The starting design is a 67-residue minibinder that lays two helices against its target, an Fe2+/Zn2+ uptake regulation protein from Actinomycetota.

Target sequence: MRMAIIHTVATTPSEMPTGWSGYALDVLRQVGLRNGGARRSVVEHLGAQQCCRSAQEIFDGIRAGGARVGIASVYRVLDQLVELRLAQRVDVGDGITRFEPAHADGHHHHLVCDDCGKVEPFSDAGLERALERVAGRLGYAIDAHEVVLHGACGTCR

Starting binder: NPSKRRERIMRSYGELAPSLYNLMQEYAALAAKAEREGADDEIREELASIRGYMAEPREQMEGLLQQ

The two are predicted to dock like this:
């Protein structure tokens, strides 16, 4: 895969009870990166988050949960996860780099509330079909696309 | 909409500035330790890594100013 897509669609995570988090920790261990407290904390936070988060948000969340981490350690782990295609960077147009787990066939897009800053994932089969129709009319085989919708969430409108 | 754009920019700054500040503080602490106790290759690599991580929030903040 040419995108920051995870290791393979045909390979399931190593049957870890925790899903993505357990798989990511196992991959990190296999490449010689020991799973210390900071690495485990970052991976577990990413695996439990509802949507993409910045390094600062991850750092704040880990510390609010009582664990001690340095923000440089958060950046280092995130870089390692992206390098291994276990995580991917997300830019929703506000100048902040965010991170989320990369899944083999997890395809979703992002909604941004410009009033409060909330970022939410979404997927829609109708949208995907429309994008394929456009690509077909223009004679393209599409390898990747990213969609970010900006607006006001239910609370802010 | 210019008012909402300024609010977004300020919100982004509010997230980026603490990140850069925290990185600078960690760099200074490790640099001071290295000066007191000597730096081996591991410490020098860590200092370089922290300095490298500062580039991202710094570039993002600079990008916001050019909007």
């Amino acid at each position: 895969m040419r995108m920051a897509i995870i290791h393979t669609v045909a390979t399931t995570p190593s049957e870890m009870p925790t899903g993505w988090s357990g798989y990511a920790l196992d991959v990190l261990r296999q490449v010689g990166l020991r799973n210390g407290g900071a690495r485990r904390s970052v991976v577990e936070h990413l695996g439990a988050q509802q949507c993409c988060r910045s390094a600062q948000e991850i750092f704040d969340g880990i510390r609010a949960g009582g664990a001690r981490v340095g923000i440089a350690s958060v950046y280092r782990v995130l870089d390692q996860l992206v390098e291994l295609r276990l995580a991917q960077r997300v830019d929703v147009g506000d100048g902040i780099t965010r991170f989320e787990p990369a899944h083999a066939d997890g395809h979703h897009h992002h909604l941004v509330c410009d009033d409060c800053g909330k970022v939410e994932p979404f997927s829609d089969a109708g949208l995907e079909r429309a994008l394929e129709r456009v690509a077909g009319r223009l004679g393209y085989a599409i390898d990747a696309h990213e969609v970010v919708l900006h607006g006001a969430c239910g609370t802010c409108r | 909409n210019p008012s909402k754009r300024r609010e977004r920019i300020m919100r982004s700054y509010g997230e980026l500035a603490p990140s850069l500040y925290n990185l600078m503080q960690e760099y200074a602490a490790l640099a001071a330790k290295a000066e007191r106790e000597g730096a081996d290759d591991e410490i020098r690599e860590e200092l370089a890594s922290i300095r490298g991580y500062m580039a991202e929030p710094r570039e993002q903040m600079e990008g916001l100013l050019q909007q």

Binder helix 1 runs from the target's acidic D114 and D115, past I96 and Q56, to I71 and A72. Helix 2 lies alongside, meeting target A72, Y75, R76 and T97. All structures and binding outcomes here are computed, not measured. Each step applies its swaps to the reference, meaning the best binder so far.

## Step 1: L16P and L64I

What do you predict L16P and L64I do to target engagement?

Result: Probably much weaker engagement. In the reference, L16 rests on target I96 and L64 grazes target D94. The variant cannot be placed reliably. Proline lacks the backbone NH that a helix uses, so distortion of helix 1 is a plausible cause, though the swaps are not separated.

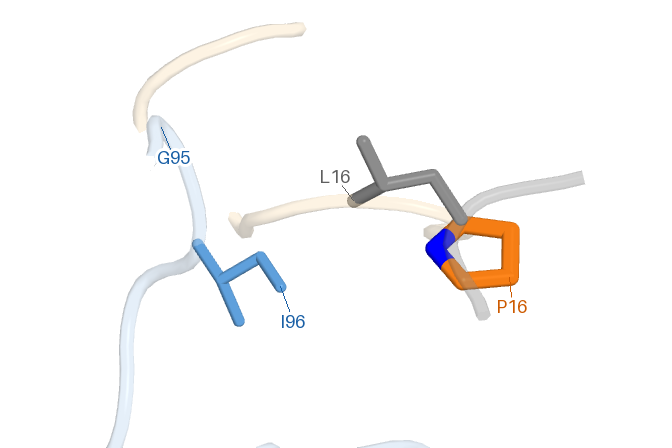
L16P beside target G95 and I96, with the old side chain gray, the new one orange and target residues blue. The close-ups each come from a single predicted structure, whose polar contacts are dashed; the discussion ignores those that don't recur across predictions.

## Step 2: N22Q, S49A and Y53W

Does the N22Q, S49A and Y53W variant bind more tightly than the reference?

Result: No, predicted binding is far weaker. Beforehand, N22 touches target I71, S49 has no lasting partner, and Y53 lies against target A72, Y75 and R76. No dependable arrangement emerges afterward. Tryptophan's larger ring may fit poorly against that target helix.

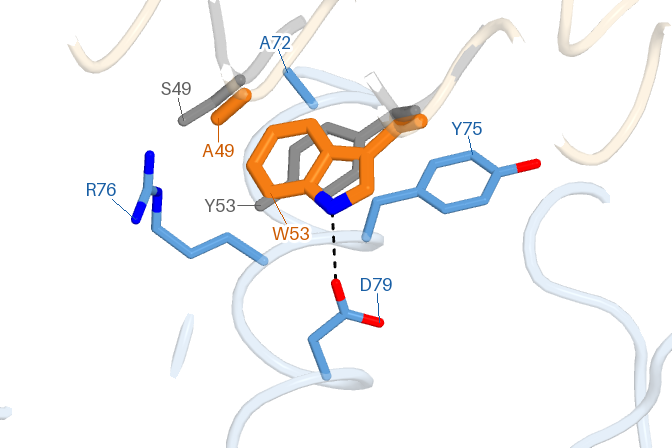
Y53W and S49A with target A72, Y75, R76 and D79.

## Step 3: P18T and N22Q

If you try P18T and N22Q, what outcome do you anticipate?

Result: A large predicted improvement, and this variant becomes the reference. N22 reaches only target I71, whereas the longer Q22 also meets target F59 and hydrogen-bonds to Q56. T18 touches target Q56 less than P18 does, but removing proline may relax the helix. Binder S19 moves its side-chain hydrogen bond from target Y75 to Q56, and binder R8 gains a salt bridge to target D114. Either swap could contribute.

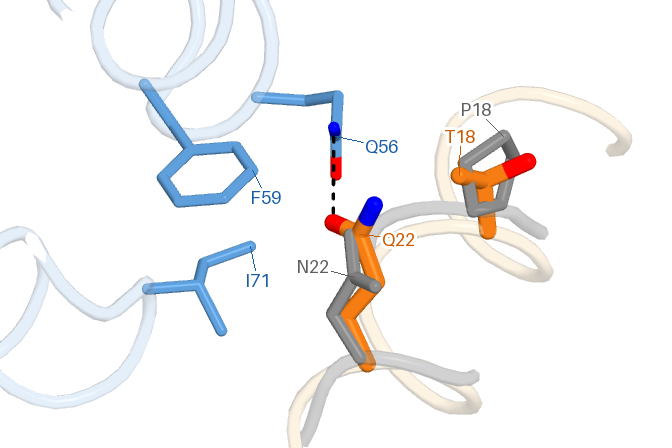
N22Q and P18T with target Q56, F59 and I71.

## Step 4: T18L and S49A

Is T18L with S49A an upgrade?

Result: No, it is modelled as a large downgrade. L18 leans on target Q56, which T18 only brushes, while A49 gives up a faint contact with target R76. These small differences do not explain the loss.

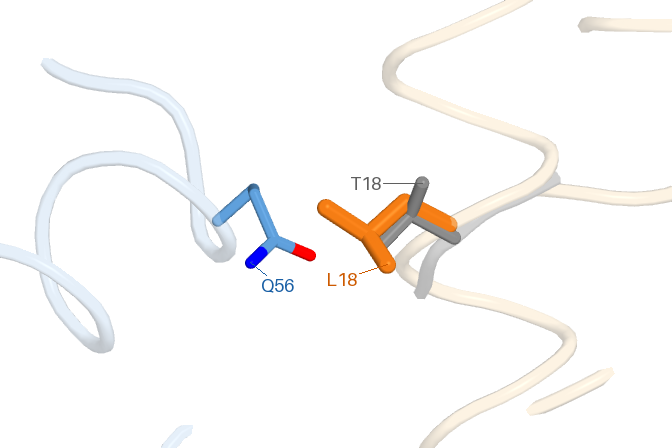
T18L beside target Q56.

## Step 5: E26V and S49N

Do E26V and S49N make the binder less effective?

Result: Yes, it is predicted to be far less effective. Reference E26 hydrogen-bonds to the backbone of target I71 and A72, near the start of a helix, where a carboxylate suits exposed NH groups. S49 merely skims target R76. The variant finds no convincing placement, possibly because valine cannot accept those bonds.

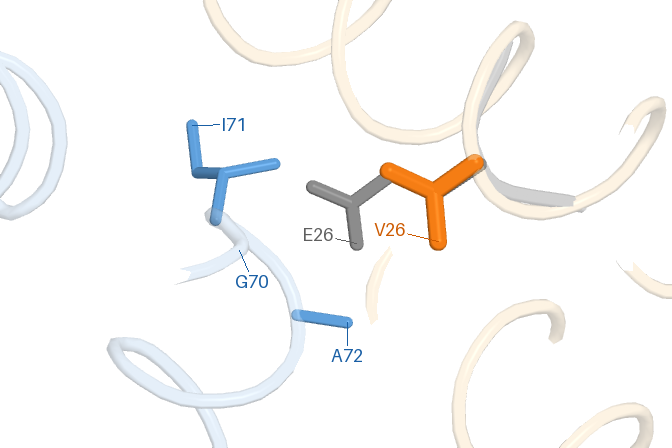
E26V laid onto the earlier design's pose, with target G70, I71 and A72.

## Step 6: S12N, G14E and Q60K

Are S12N, G14E and Q60K likely to reinforce the interaction?

Result: Yes, reinforcement is predicted, and all three enter the reference. Q60 touches target I96 and hydrogen-bonds to T97; K60 instead sits against target G95 and pairs its positive charge with D91. N12 keeps serine's contacts with target D94 and I96. Position 14 has no regular partner either way, though replacing glycine may steady the helix. Elsewhere, R5 replaces K4 in a salt bridge to target D115, and R8 trades its bridge to target D114 for a backbone hydrogen bond. No single swap can take the credit.

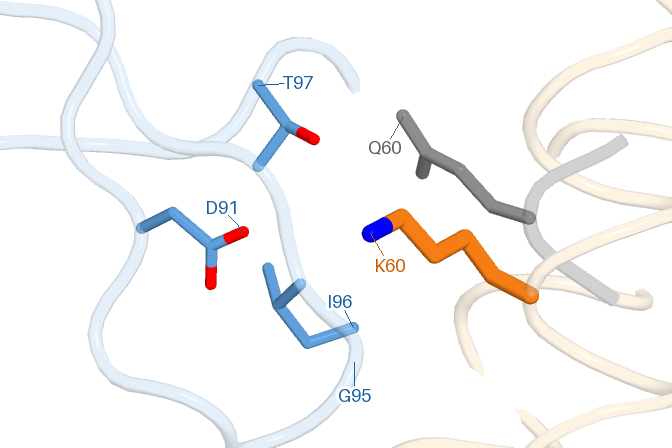
Q60K with target D91, G95, I96 and T97.

## Step 7: L16M, Y53M and E56L

What follows for target engagement from L16M, Y53M and E56L?

Result: Much weaker engagement is expected. Both methionines keep their predecessors' neighbors, but L56 cannot make glutamate's hydrogen bond to target T97. K60 takes up T97 and abandons target D91. The lost polar contacts may matter, although methionine's flexibility could also carry a cost.

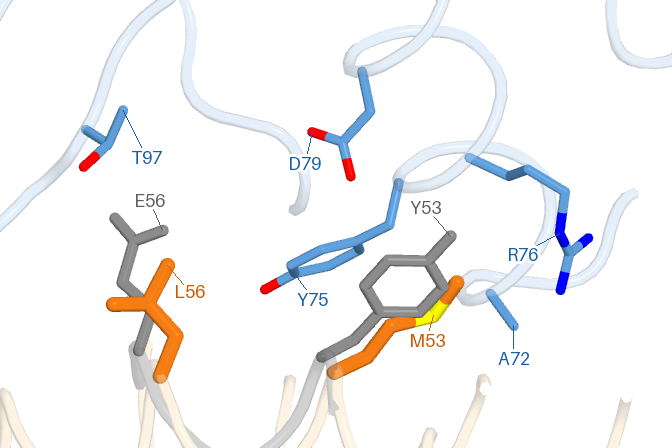
Y53M and E56L with target A72, Y75, R76 and T97.

## Step 8: Y53H and L64H

Do Y53H and L64H give tighter binding than the reference?

Result: No, computed binding is far weaker. Y53 covers target A72, Y75 and R76, while the smaller H53 reaches only Y75. Position 64 stays peripheral. Salt bridges to target D91 and D115 also disappear, and a new one from R8 to target D94 apparently does not compensate.

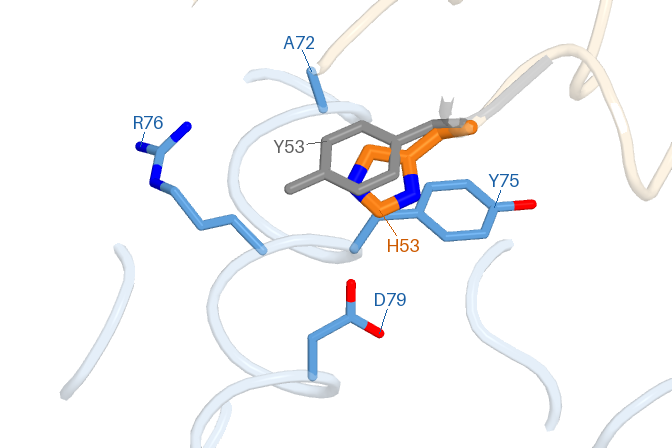
Y53H with target A72, Y75, R76 and D79.

## Step 9: N12R, E14R and S19T

What would you anticipate from N12R, E14R and S19T?

Result: A steep predicted decline. R12 exchanges a backbone hydrogen bond with target D94 for a salt bridge, but approaches the positive target R98. T19 keeps its bonds to target Q56 and adds contact with I71 and Y75, while position 14 remains unengaged. R8 loses contact with target C116 and G117. Repulsion or crowding may outweigh the additions.

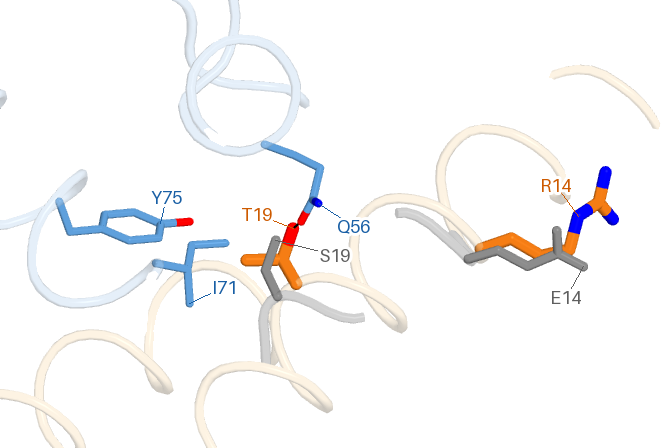
S19T and E14R with target Q56, I71 and Y75.

## Step 10: R5Y and Y53L

Do R5Y and Y53L amount to an upgrade?

Result: No, the prediction is more of a sidegrade, so the reference stays. L53 retains target A72 and Y75 but releases R76, suggesting that leucine can do much of tyrosine's work. Y5 loses arginine's salt bridge to target D115, perhaps offset by new bridges from R8 to target D94 and D114.

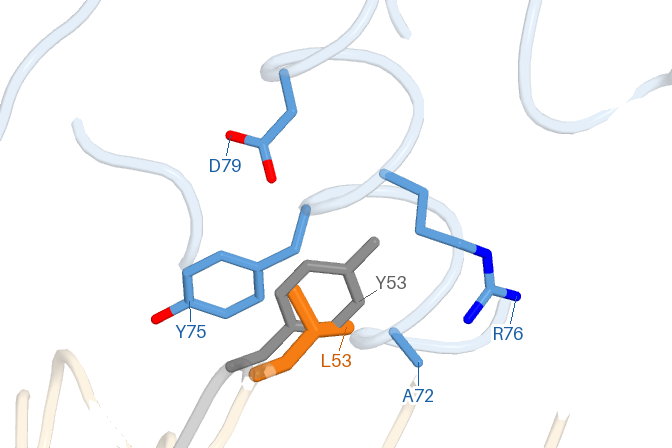
Y53L with target A72, Y75, R76 and D79.

## Step 11: L23K and Y53S

Is the binder less effective with L23K and Y53S?

Result: Yes, much less effective in the model. Reference L23 and Y53 together cover target I71, A72, Y75 and R76. The variant has no trustworthy docked position. Adding a charge and removing a ring probably spoils this largely nonpolar patch.

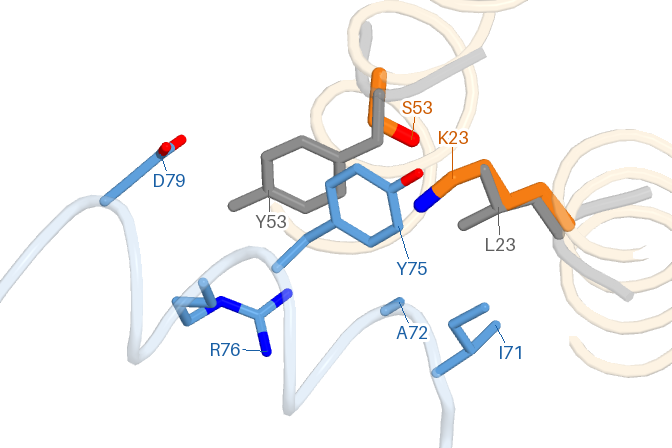
Y53S and L23K laid onto the earlier design's pose, with target I71, A72, Y75 and R76.

## Step 12: L16H, E56H and L64Y

Should L16H, E56H and L64Y reinforce the interaction?

Result: No, they are predicted to undermine it, though less severely than the earlier losses. H16 keeps target I96 and hydrogen-bonds to the G95 backbone, and Y64 bonds to the backbone of target D94. These gains may partly offset losing E56's hydrogen bond to target T97 and K60's bridge to target D91.

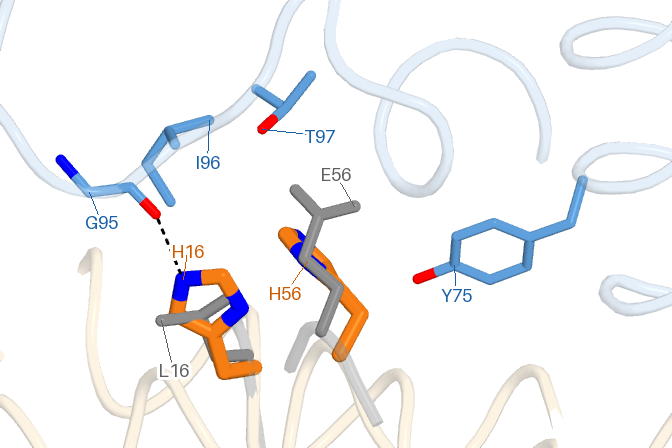
L16H and E56H with target Y75, G95, I96 and T97.

## Step 13: E46K, I50M and K60Y

How do you expect E46K, I50M and K60Y to affect engagement?

Result: Predicted engagement falls sharply. Reversing the charge of E46 removes its salt bridge to target R76, and M50 leaves target A72. The binder shifts, with Y60 meeting target Y75, R76 and D79 rather than D91 and G95. Losing both charge pairs plausibly unmoors helix 2.

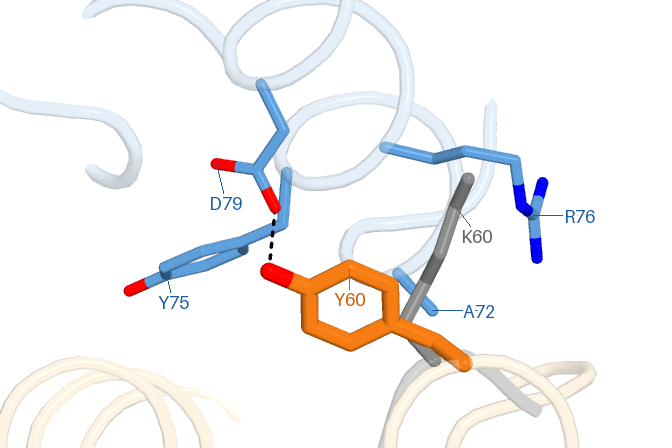
K60Y, with the old binder laid onto the new pose, near target A72, Y75, R76 and D79.

## Step 14: R11P, E15F and L23F

Does the R11P, E15F and L23F variant hold the target more tightly?

Result: No, its modelled hold is far weaker. P11 loses arginine's hydrogen bond to the backbone of target C116 and may bend helix 1. F15 touches more of the target and removes a negative charge near target E57, but forfeits the bond to S54. F23 keeps leucine's partners. The blame cannot be divided among the three.

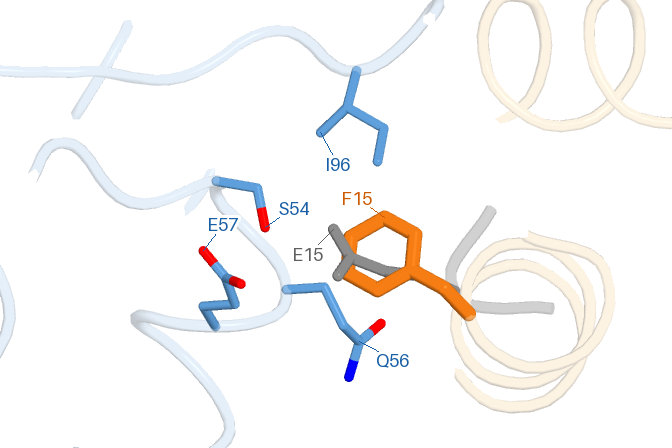
E15F with target S54, Q56, E57 and I96.

## Step 15: E26Y and E56I

If you try E26Y and E56I, what happens to binding?

Result: A large computed decline. Y26 touches only target A72, losing glutamate's bonds to the backbone of I71 and A72, and I56 lets go of target T97. Both sites appear to prefer a well-placed hydrogen-bond acceptor to nonpolar bulk.

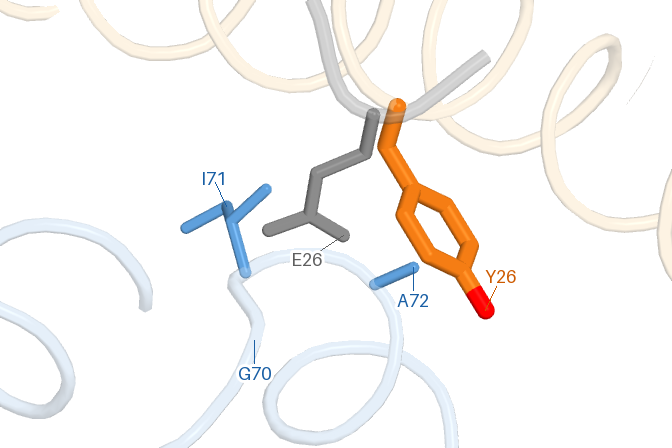
E26Y with target G70, I71 and A72.

## Step 16: L16S, T18H and Y53E

Is the combination of L16S, T18H and Y53E an upgrade?

Result: No, a major downgrade is predicted. Reference L16 covers target I96, Y53 covers target A72, Y75 and R76, and T18 hardly reaches target Q56. The variant's placement is uncertain, but turning two hydrophobic contacts polar is a reasonable explanation.

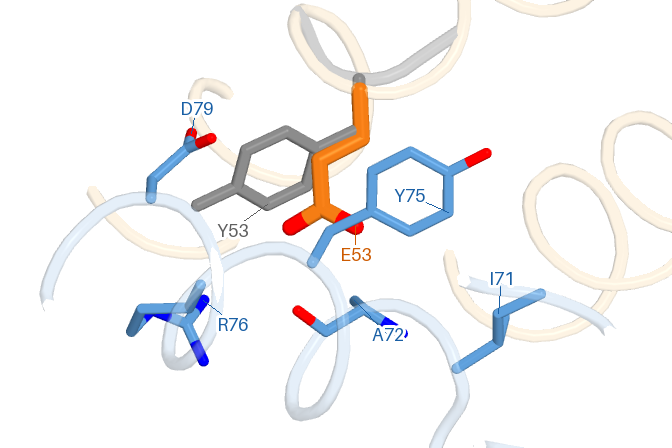
Y53E laid onto the earlier design's pose, with target A72, Y75, R76 and D79.

## Step 17: R8W, E26W and E46Q

Do R8W, E26W and E46Q render the binder less effective?

Result: Yes, it is expected to bind far less effectively. In the reference, R8 lies along target D114 to G117, E26 bonds to the backbone of target I71 and A72, and E46 pairs with target R76. No reliable complex emerges for the variant, perhaps because three well-matched charges vanish together.

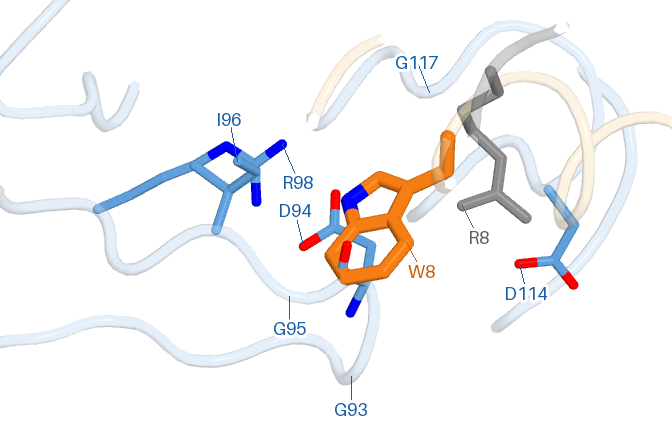
R8W laid onto the earlier design's pose, with target D94, R98, D114 and G117.

## What the target wants

The best design comes from step 6. It carries S12N, G14E, P18T, N22Q and Q60K, has a confidently modelled interface, and is predicted to bind far better than the start.

Final binder: NPSKRRERIMRNYEELATSLYQLMQEYAALAAKAEREGADDEIREELASIRGYMAEPREKMEGLLQQ

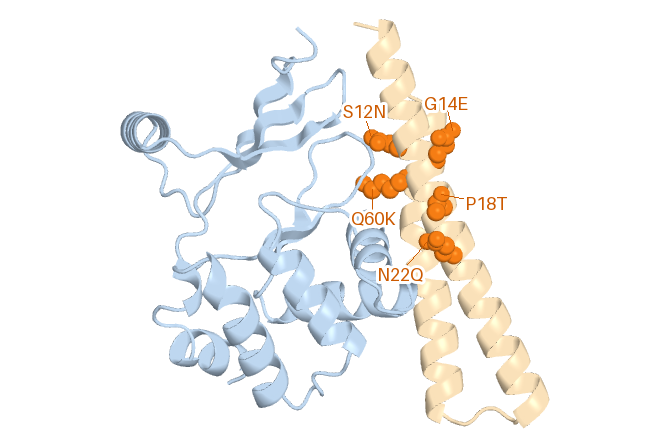
The final complex, with the target pale blue, the binder pale orange and side chains that differ from the start as orange spheres.

Because every step combines swaps, preferences at single positions remain inferences. The predictions favor a hydrophobic center: L16 on target I96, with L23, I50 and Y53 on the target helix bearing A72 and Y75. Leucine at 53 also appears tolerable.

Around that center, they favor precise polar partners: E26 at the backbone of target I71 and A72, Q22 and S19 at target Q56, and E56 at target T97. They also favor complementary charges, with E46 facing target R76, K60 facing target D91, and basic side chains early in helix 1 facing target D114 and D115.

The predictions argue against proline within helix 1, charged or small polar residues in the hydrophobic center, and replacing the binder's glutamates at 26, 46 or 56. A larger side chain that touches more of the target is no assurance of better predicted binding.